Biochemist: The target is an MbtH-like domain-containing protein: MTSVFDRDDIQFQVVVNHEEQYSIWPDYKAIPNGWRAVGKSGLKKDCLAYIDEVWTDMRPLSLRQQMAEAAAQ

The starting binder is a nanobody, numbered sequentially rather than by an antibody scheme: QVQLQESGGGLVQAGGSLRVSCAASGRGSFINSWAWFRQAPGKEREFLAAMNIAGETTYGDSVRGRFTISRDYAKNSVDLQLDGLRPEDTAVYYCAANNFFGLFGDYEDYDYWGQGTQVTVSS

Modelled complex:
């Protein structure tokens, strides 16, 4: 059995949450609450390549802000 | 390709503790959902714990209260703390992952799998 997550023949879209964390999502399914489309879609591999380019700090935004405030003094 | 590598398995006495870890690497290794499974000889893979990128967790009934899943954003890794170990916990422990947001307990929901690490609990 092949899960929807392993499909290479359907369209996905890139979504992002309020913590600037990214995921891929089948474009035929409703986007979960708390996530929004970024405007990139394509095959799974294309969406993953896009995320690889844009998501370089995997810490959630709230943690990044907390650490930046601690460092700034 | 995403590669998952488990570590931390070994031999431990009943009642003891052990920590197993799983690190993700390679292109596309931004994991949205992590899970741990185990498999004893002659048995099906058993779900132990899962965590998603939002920090939500779920546990299998047989391990609830004894095992704890956690993650390290900087190391791109997930740990499973194994407490109160019993001989029936002896198995190969597998890390699993995928790129989709959710909380999944079925092994068929995961795209990426580690090679497994052996945990042996002596009586």
């Amino acid at each position: 059995m092949t899960s929807v997550f392993d499909r290479d023949d359907i369209q996905f879209q890139v979504v992002v949450n309020h913590e600037e964390q990214y995921s891929i999502w089948p474009d035929y399914k409703a986007i979960p609450n708390g996530w929004r489309a970024v405007g990139k879609s394509g095959l799974k591999k294309d969406c993953l390549a896009y995320i690889d380019e844009v998501w370089t700090d995997m810490r959630p935004l709230s943690l990044r802000q907390q650490m930046a405030e601690a460092a700034a003094q | 390709q995403v590669q998952l590598q488990e570590s931390g398995g070994g031999l431990v006495q009943a009642g003891g503790s052990l920590r197993v870890s799983c690190a993700a690497s390679g292109r596309g290794s931004f994991i949205n959902s992590w899970a741990w499974f185990r498999q004893a000889p002659g048995k099906e893979r058993e779900f132990l714990a899962a965590m998603n990128i939002a920090g939500e967790t779920t546990y299998g009934d047989s391990v609830r209260g004894r095992f704890t899943i956690s993650r390290d954003y900087a190391k791109n890794s997930v740990d499973l703390q194994l407490d109160g170990l019993r001989p029936e916990d002896t198995a190969v422990y597998y890390c699993a992952a995928n790129n989709f947001f959710g909380l999944f307990g079925d092994y068929e929901d995961y795209d990426y799998w580690g090679q497994g690490t052996q945990v042996t609990v002596s009586s």

What is the site like?

Structural biologist: It spans target strands carrying Q21 to W25, a helical stretch from K44 to D52, and loops bearing F5, W35, W55 and M58. Every structure and binding outcome here is predicted, not measured.

Biochemist: What does N99->H in the binder's CDR3 do?

Structural biologist: The starting design has no reliable pose, so N99 has no contacts to compare. The modelled interaction is essentially unchanged, although H99 hydrogen-bonds through backbone to target S23 and rests against L48. We keep the starting design.

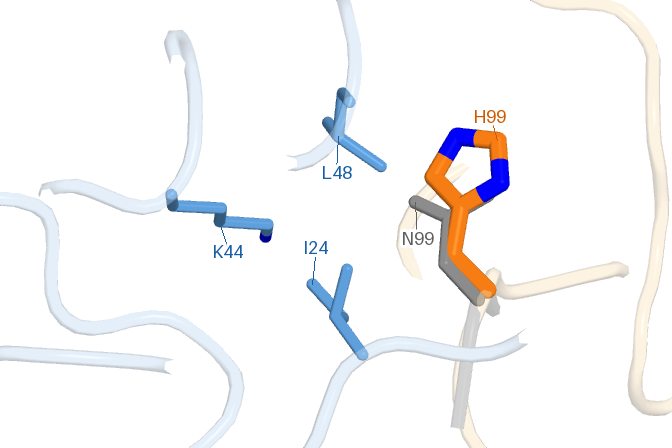
N99->H near target I24, K44 and L48, with the old side chain gray, the new one orange and target residues blue. Throughout, dashed lines are the polar contacts of just the one model drawn; the text goes by what most predictions agree on, which may be fewer bonds.

Biochemist: And D111->E, also in CDR3?

Structural biologist: D111's contacts are likewise unknown. The modelled interaction holds level, so D111 stays. E111 forms a salt bridge with target K44 but approaches the negative D6, and the two effects may cancel.

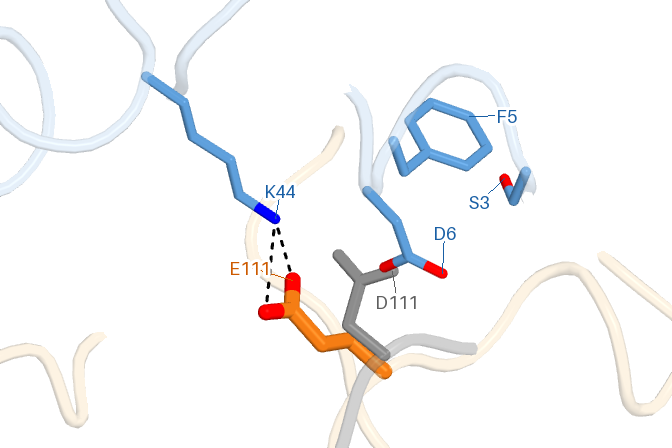
D111->E with target S3, F5, D6 and K44.

Biochemist: What about G28->H in CDR1?

Structural biologist: From the same uncertain starting pose, the modelled interaction gets stronger, making this the best design so far. H28 lies against target L48 and D52, with both backbone and side-chain hydrogen bonds to D52. Its polar ring probably gives a hold on the helix that glycine cannot.

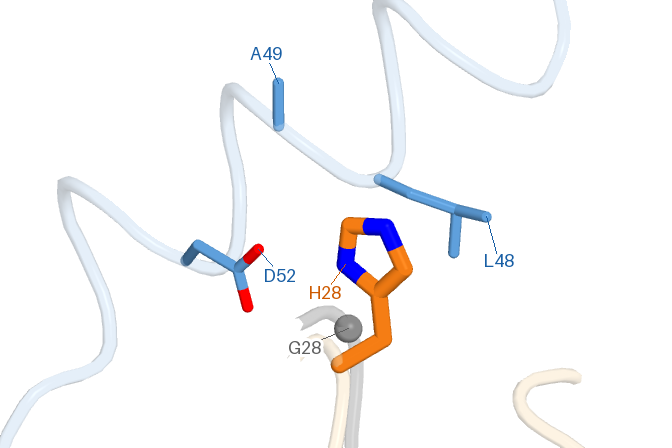
G28->H with target L48, A49 and D52.

Biochemist: Suppose F30->N in CDR1 comes with F100->L in CDR3.

Structural biologist: F30 covers target L48, I51, D52 and W55, while F100 touches F5 and I24. The modelled interaction weakens, and both phenylalanines stay. The variant has no dependable pose, perhaps because two hydrophobic contacts shrink at once.

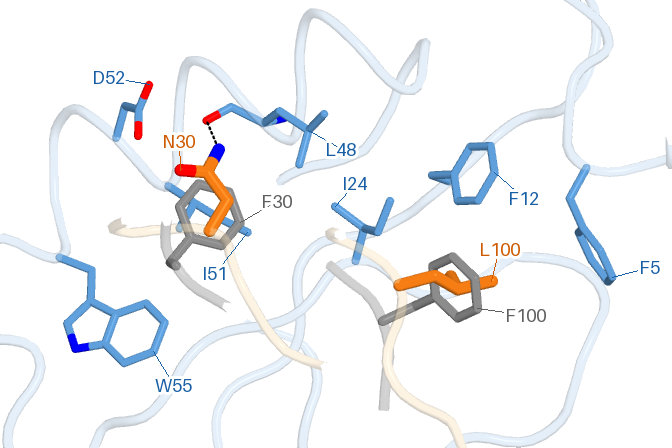
F30->N and F100->L with target F5, I24, L48, I51 and W55.

Biochemist: How about R27->H, F30->L and N32->H, all in CDR1?

Structural biologist: R27 forms a salt bridge with target D52, F30 covers the patch around I51, and N32 hydrogen-bonds to S23 and the Y22 backbone. This gives a weaker modelled interaction and is dropped. The pose is uncertain, and no single replacement can be blamed.

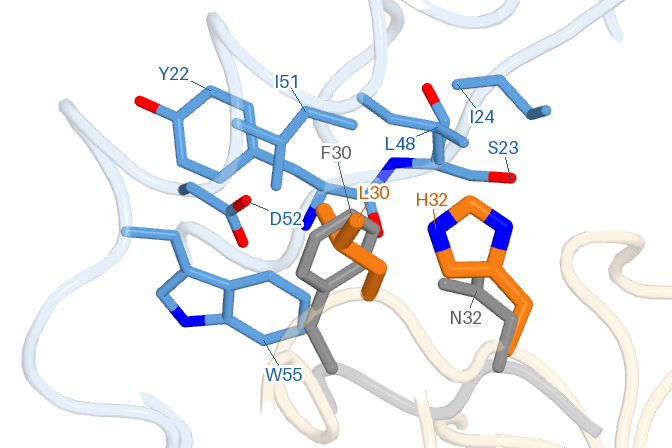
F30->L and N32->H overlaid on the earlier pose, with target Y22, S23, I51 and W55.

Biochemist: And F100->G with F101->S?

Structural biologist: F100 meets target F5 and I24; F101 rests on P32 and W35, with a backbone hydrogen bond to S23. The modelled interaction gets weaker, so neither is kept. No clear pose emerges, plausibly because CDR3 loses so much nonpolar surface.

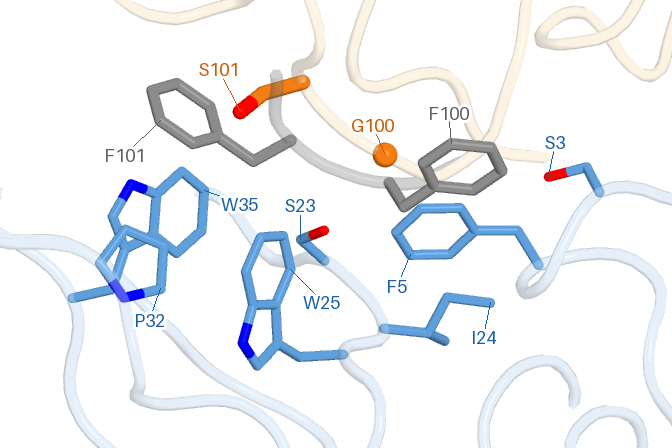
F100->G and F101->S overlaid on the earlier pose, with target F5, I24, P32 and W35.

Biochemist: What does reversing a CDR3 charge with E108->K do?

Structural biologist: E108 only grazes target M1 and S3. The modelled interaction hardly moves, and E108 stays. K108 brushes S3, while binder F100 gains contact with target F12. Charge probably matters little at this edge.

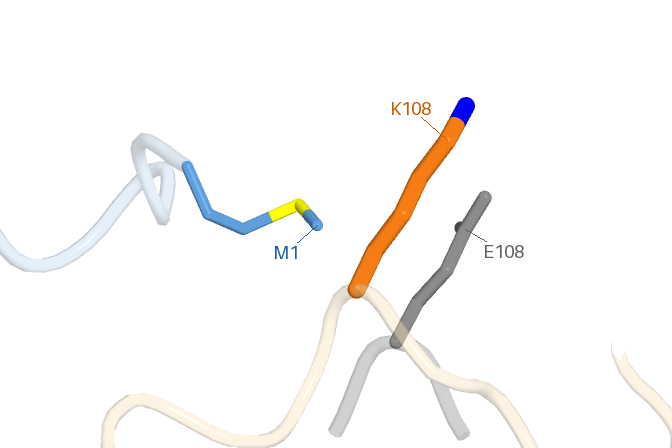
E108->K with target M1.

Biochemist: Take H28->N and N32->Y, plus I53->F in CDR2.

Structural biologist: H28 holds target L48 and D52, N32 bonds to Y22 and S23, and I53 sits against Q21, W35 and W55. The modelled interaction becomes much weaker, and the variant is discarded. Its pose is unresolved; the larger rings may crowd the target, or losing H28 may matter.

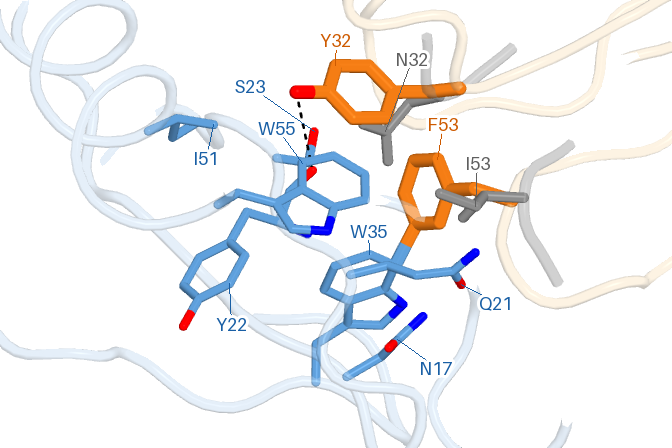
N32->Y and I53->F with target Q21, Y22, S23, W35 and W55.

Biochemist: What about I53->V with A54->E?

Structural biologist: I53 touches target Q21, W35 and W55; A54 has no consistent partner. The modelled interaction strengthens, and both go forward. V53 keeps those contacts and adds a backbone hydrogen bond to Q21, while E54 lies against W35 and hydrogen-bonds to it. Binder N32 and N99 lose their bonds to target S23, but the closer CDR2 fit apparently outweighs that.

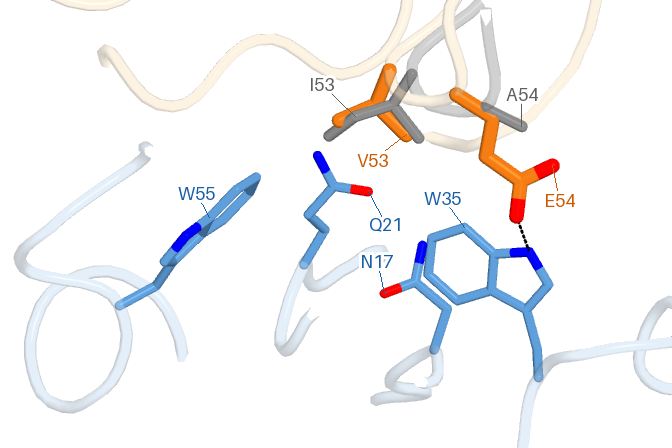
I53->V and A54->E with target N17, Q21, W35 and W55.

Biochemist: And R27->W with F30->Q?

Structural biologist: R27 now only skims target D52, while F30 still covers L48, I51, D52 and W55. The modelled interaction is far weaker, so we keep neither. With no trustworthy pose, the added bulk at 27 cannot be separated from the change at 30.

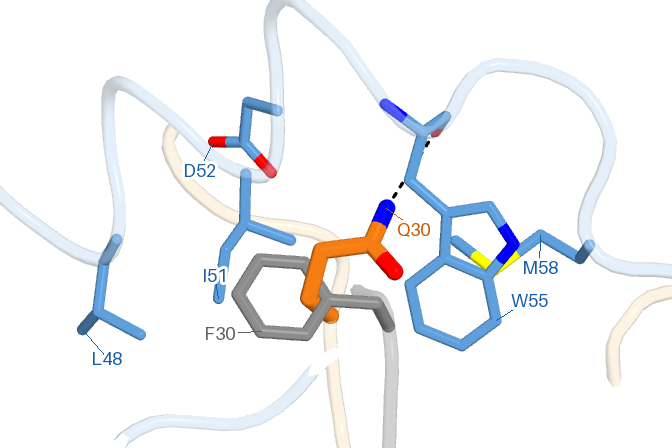
F30->Q with target L48, I51, D52, W55 and M58.

Biochemist: How does I31->W in CDR1 fare with E54->Y?

Structural biologist: I31 has only glancing contact with target M58, and E54 bonds to W35. The modelled interaction weakens sharply, and the pair is dropped. There is no settled pose, though either large ring might lack room.

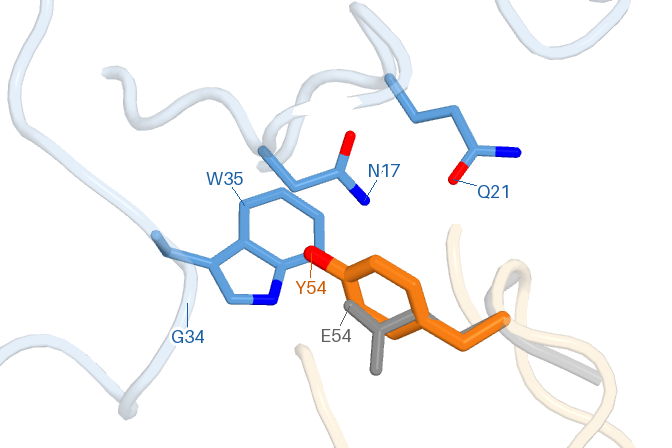
E54->Y overlaid on the earlier pose, with target N17, Q21, G34 and W35.

Biochemist: What about F101->T alone?

Structural biologist: F101 lies on target P32 and W35 and bonds through backbone to S23. The modelled interaction gets much weaker, so F101 stays. The pose becomes unreliable after this one replacement, suggesting that threonine cannot cover the proline and tryptophan as an aromatic ring does.

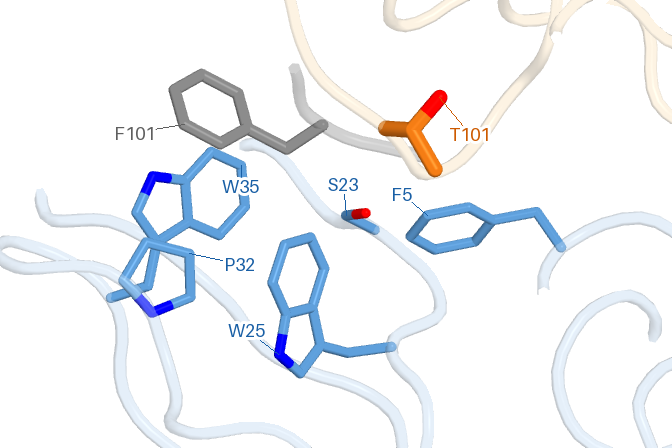
F101->T overlaid on the earlier pose, with target S23, P32 and W35.

Biochemist: What does N99->H do in the best design so far?

Structural biologist: Here N99 pairs backbone to backbone with target I24 and touches L48. A stronger modelled interaction results, and H99 is kept. It preserves both contacts and also packs against I24. Binder framework residue Y73 gains target L63, while H28 loses its backbone bond to D52. This replacement was neutral initially, so its value probably depends on the other loops being seated.

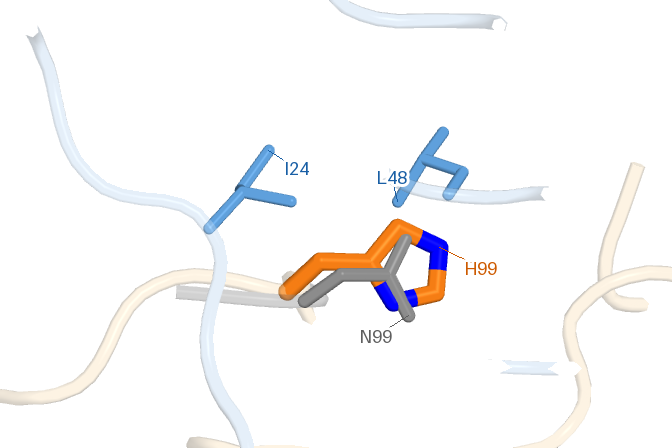
N99->H with target I24 and L48.

Biochemist: And F30->K with N32->T?

Structural biologist: F30 now contacts target L48, I51, W55 and M58; N32 touches S23 and bonds to the Y22 backbone. The modelled interaction gets stronger, and both are carried forward. K30 gives up L48 and I51 but still lies along W55 and M58, adding a hydrogen bond to the W55 backbone. T32 keeps the asparagine's contacts, and binder Y73 gains target M58. Lysine's long nonpolar stem and amino tip may suit this spot, though T32 could share the credit.

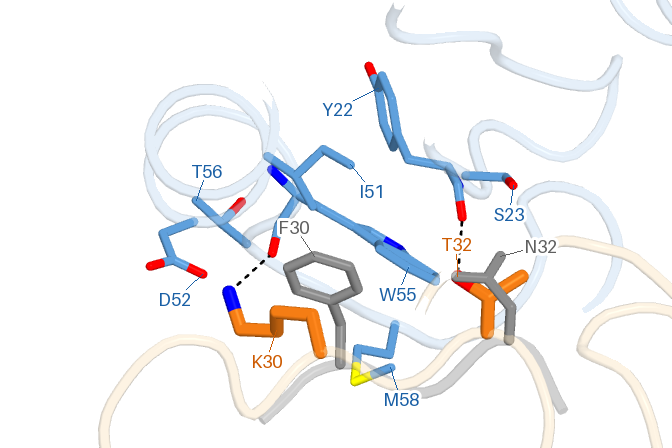
F30->K and N32->T with target Y22, S23, W55 and M58.

Biochemist: What happens with E54->S?

Structural biologist: E54 hydrogen-bonds to target N17 and W35 and leans on W35. The modelled interaction stays about the same, and E54 remains. S54 only brushes N17 and Q21, so the glutamate's bonds seem dispensable.

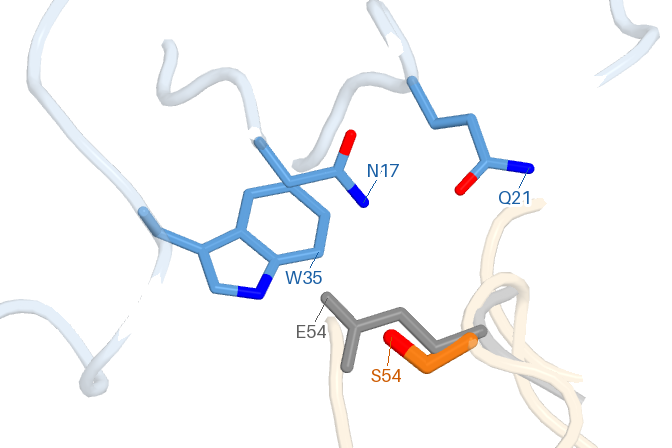
E54->S with target N17, Q21 and W35.

Biochemist: How about F100->L with F101->Y?

Structural biologist: F100 reaches target F5, F12, I24, W25, P26 and K44, while F101 holds P32, W35 and S23. There is no appreciable change in the modelled interaction, so neither is adopted. L100 retains F5, I24 and W25, and Y101 reproduces the phenylalanine's contacts. Position 100 apparently needs no ring in this design, and 101 tolerates a hydroxyl on its ring.

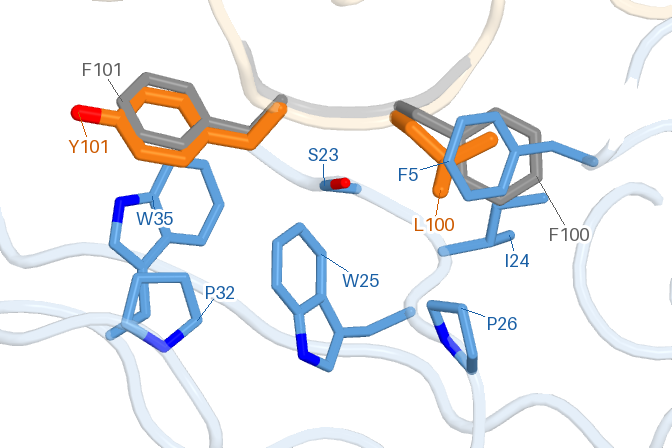
F100->L and F101->Y with target F5, I24, W25, P32 and W35.

Biochemist: And S29->N in CDR1, with F100->I and Y110->F in CDR3?

Structural biologist: S29 grazes target D52, F100 fills the patch around F5, I24 and W25, and Y110 has no regular contact. The modelled interaction strengthens, and all three are kept. I100 holds those three target residues, N29 skims D52 and M58, and F110 brushes S3. Binder E108 gains a backbone pairing with target V4 and D111 bonds to S3, while E54 loses its bond to N17. CDR3 may sit better against the target's N-terminus, but no replacement is isolated.

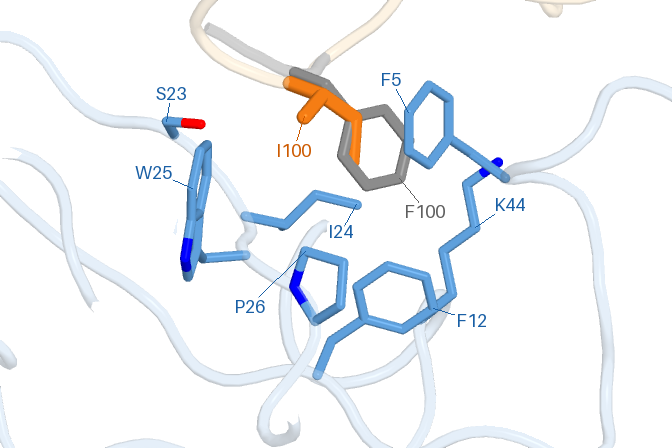
F100->I with target F5, F12, I24 and W25.

Biochemist: Which design is best overall?

Structural biologist: That last variant, with a confident pose and a far stronger modelled interaction than the starting design: QVQLQESGGGLVQAGGSLRVSCAASGRHNKITSWAWFRQAPGKEREFLAAMNVEGETTYGDSVRGRFTISRDYAKNSVDLQLDGLRPEDTAVYYCAANHIFGLFGDYEDFDYWGQGTQVTVSS

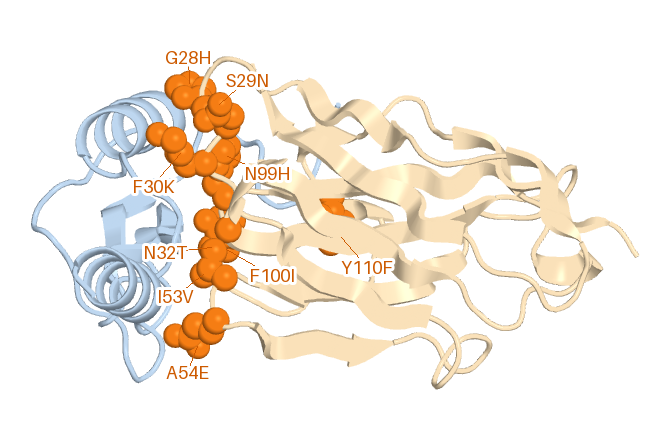
The final complex, with the target pale blue, the binder pale orange and side chains that differ from the start as orange spheres.

Biochemist: So what does this target want from a binder?

Structural biologist: The predictions favor backbone hydrogen bonds to the target strand from Q21 to I24, made by binder positions 32, 53, 99 and 101, with packing on either side. The clearest preference is an aromatic ring at 101, over target P32 and W35. Position 100 suits a sizeable hydrophobic side chain against target F5, I24 and W25. Histidines at 28 and 99 each help by themselves, the latter only in the developed interface, and both meet target L48.

Position 30 accepts phenylalanine or lysine along target W55, while compact T32 and V53 fit beside the strand. Around the rim, binder Y73 rests on target M58 to P60 and L63, and D111 pairs with K44. Charge at binder positions 54 and 108 seems to matter little.

The predictions argue against small polar residues at 101. Less certainly, since those replacements came in groups, they also disfavor glycine at 100, asparagine, glutamine or leucine at 30, and bulky rings at 27, 31, 32, 53 and 54.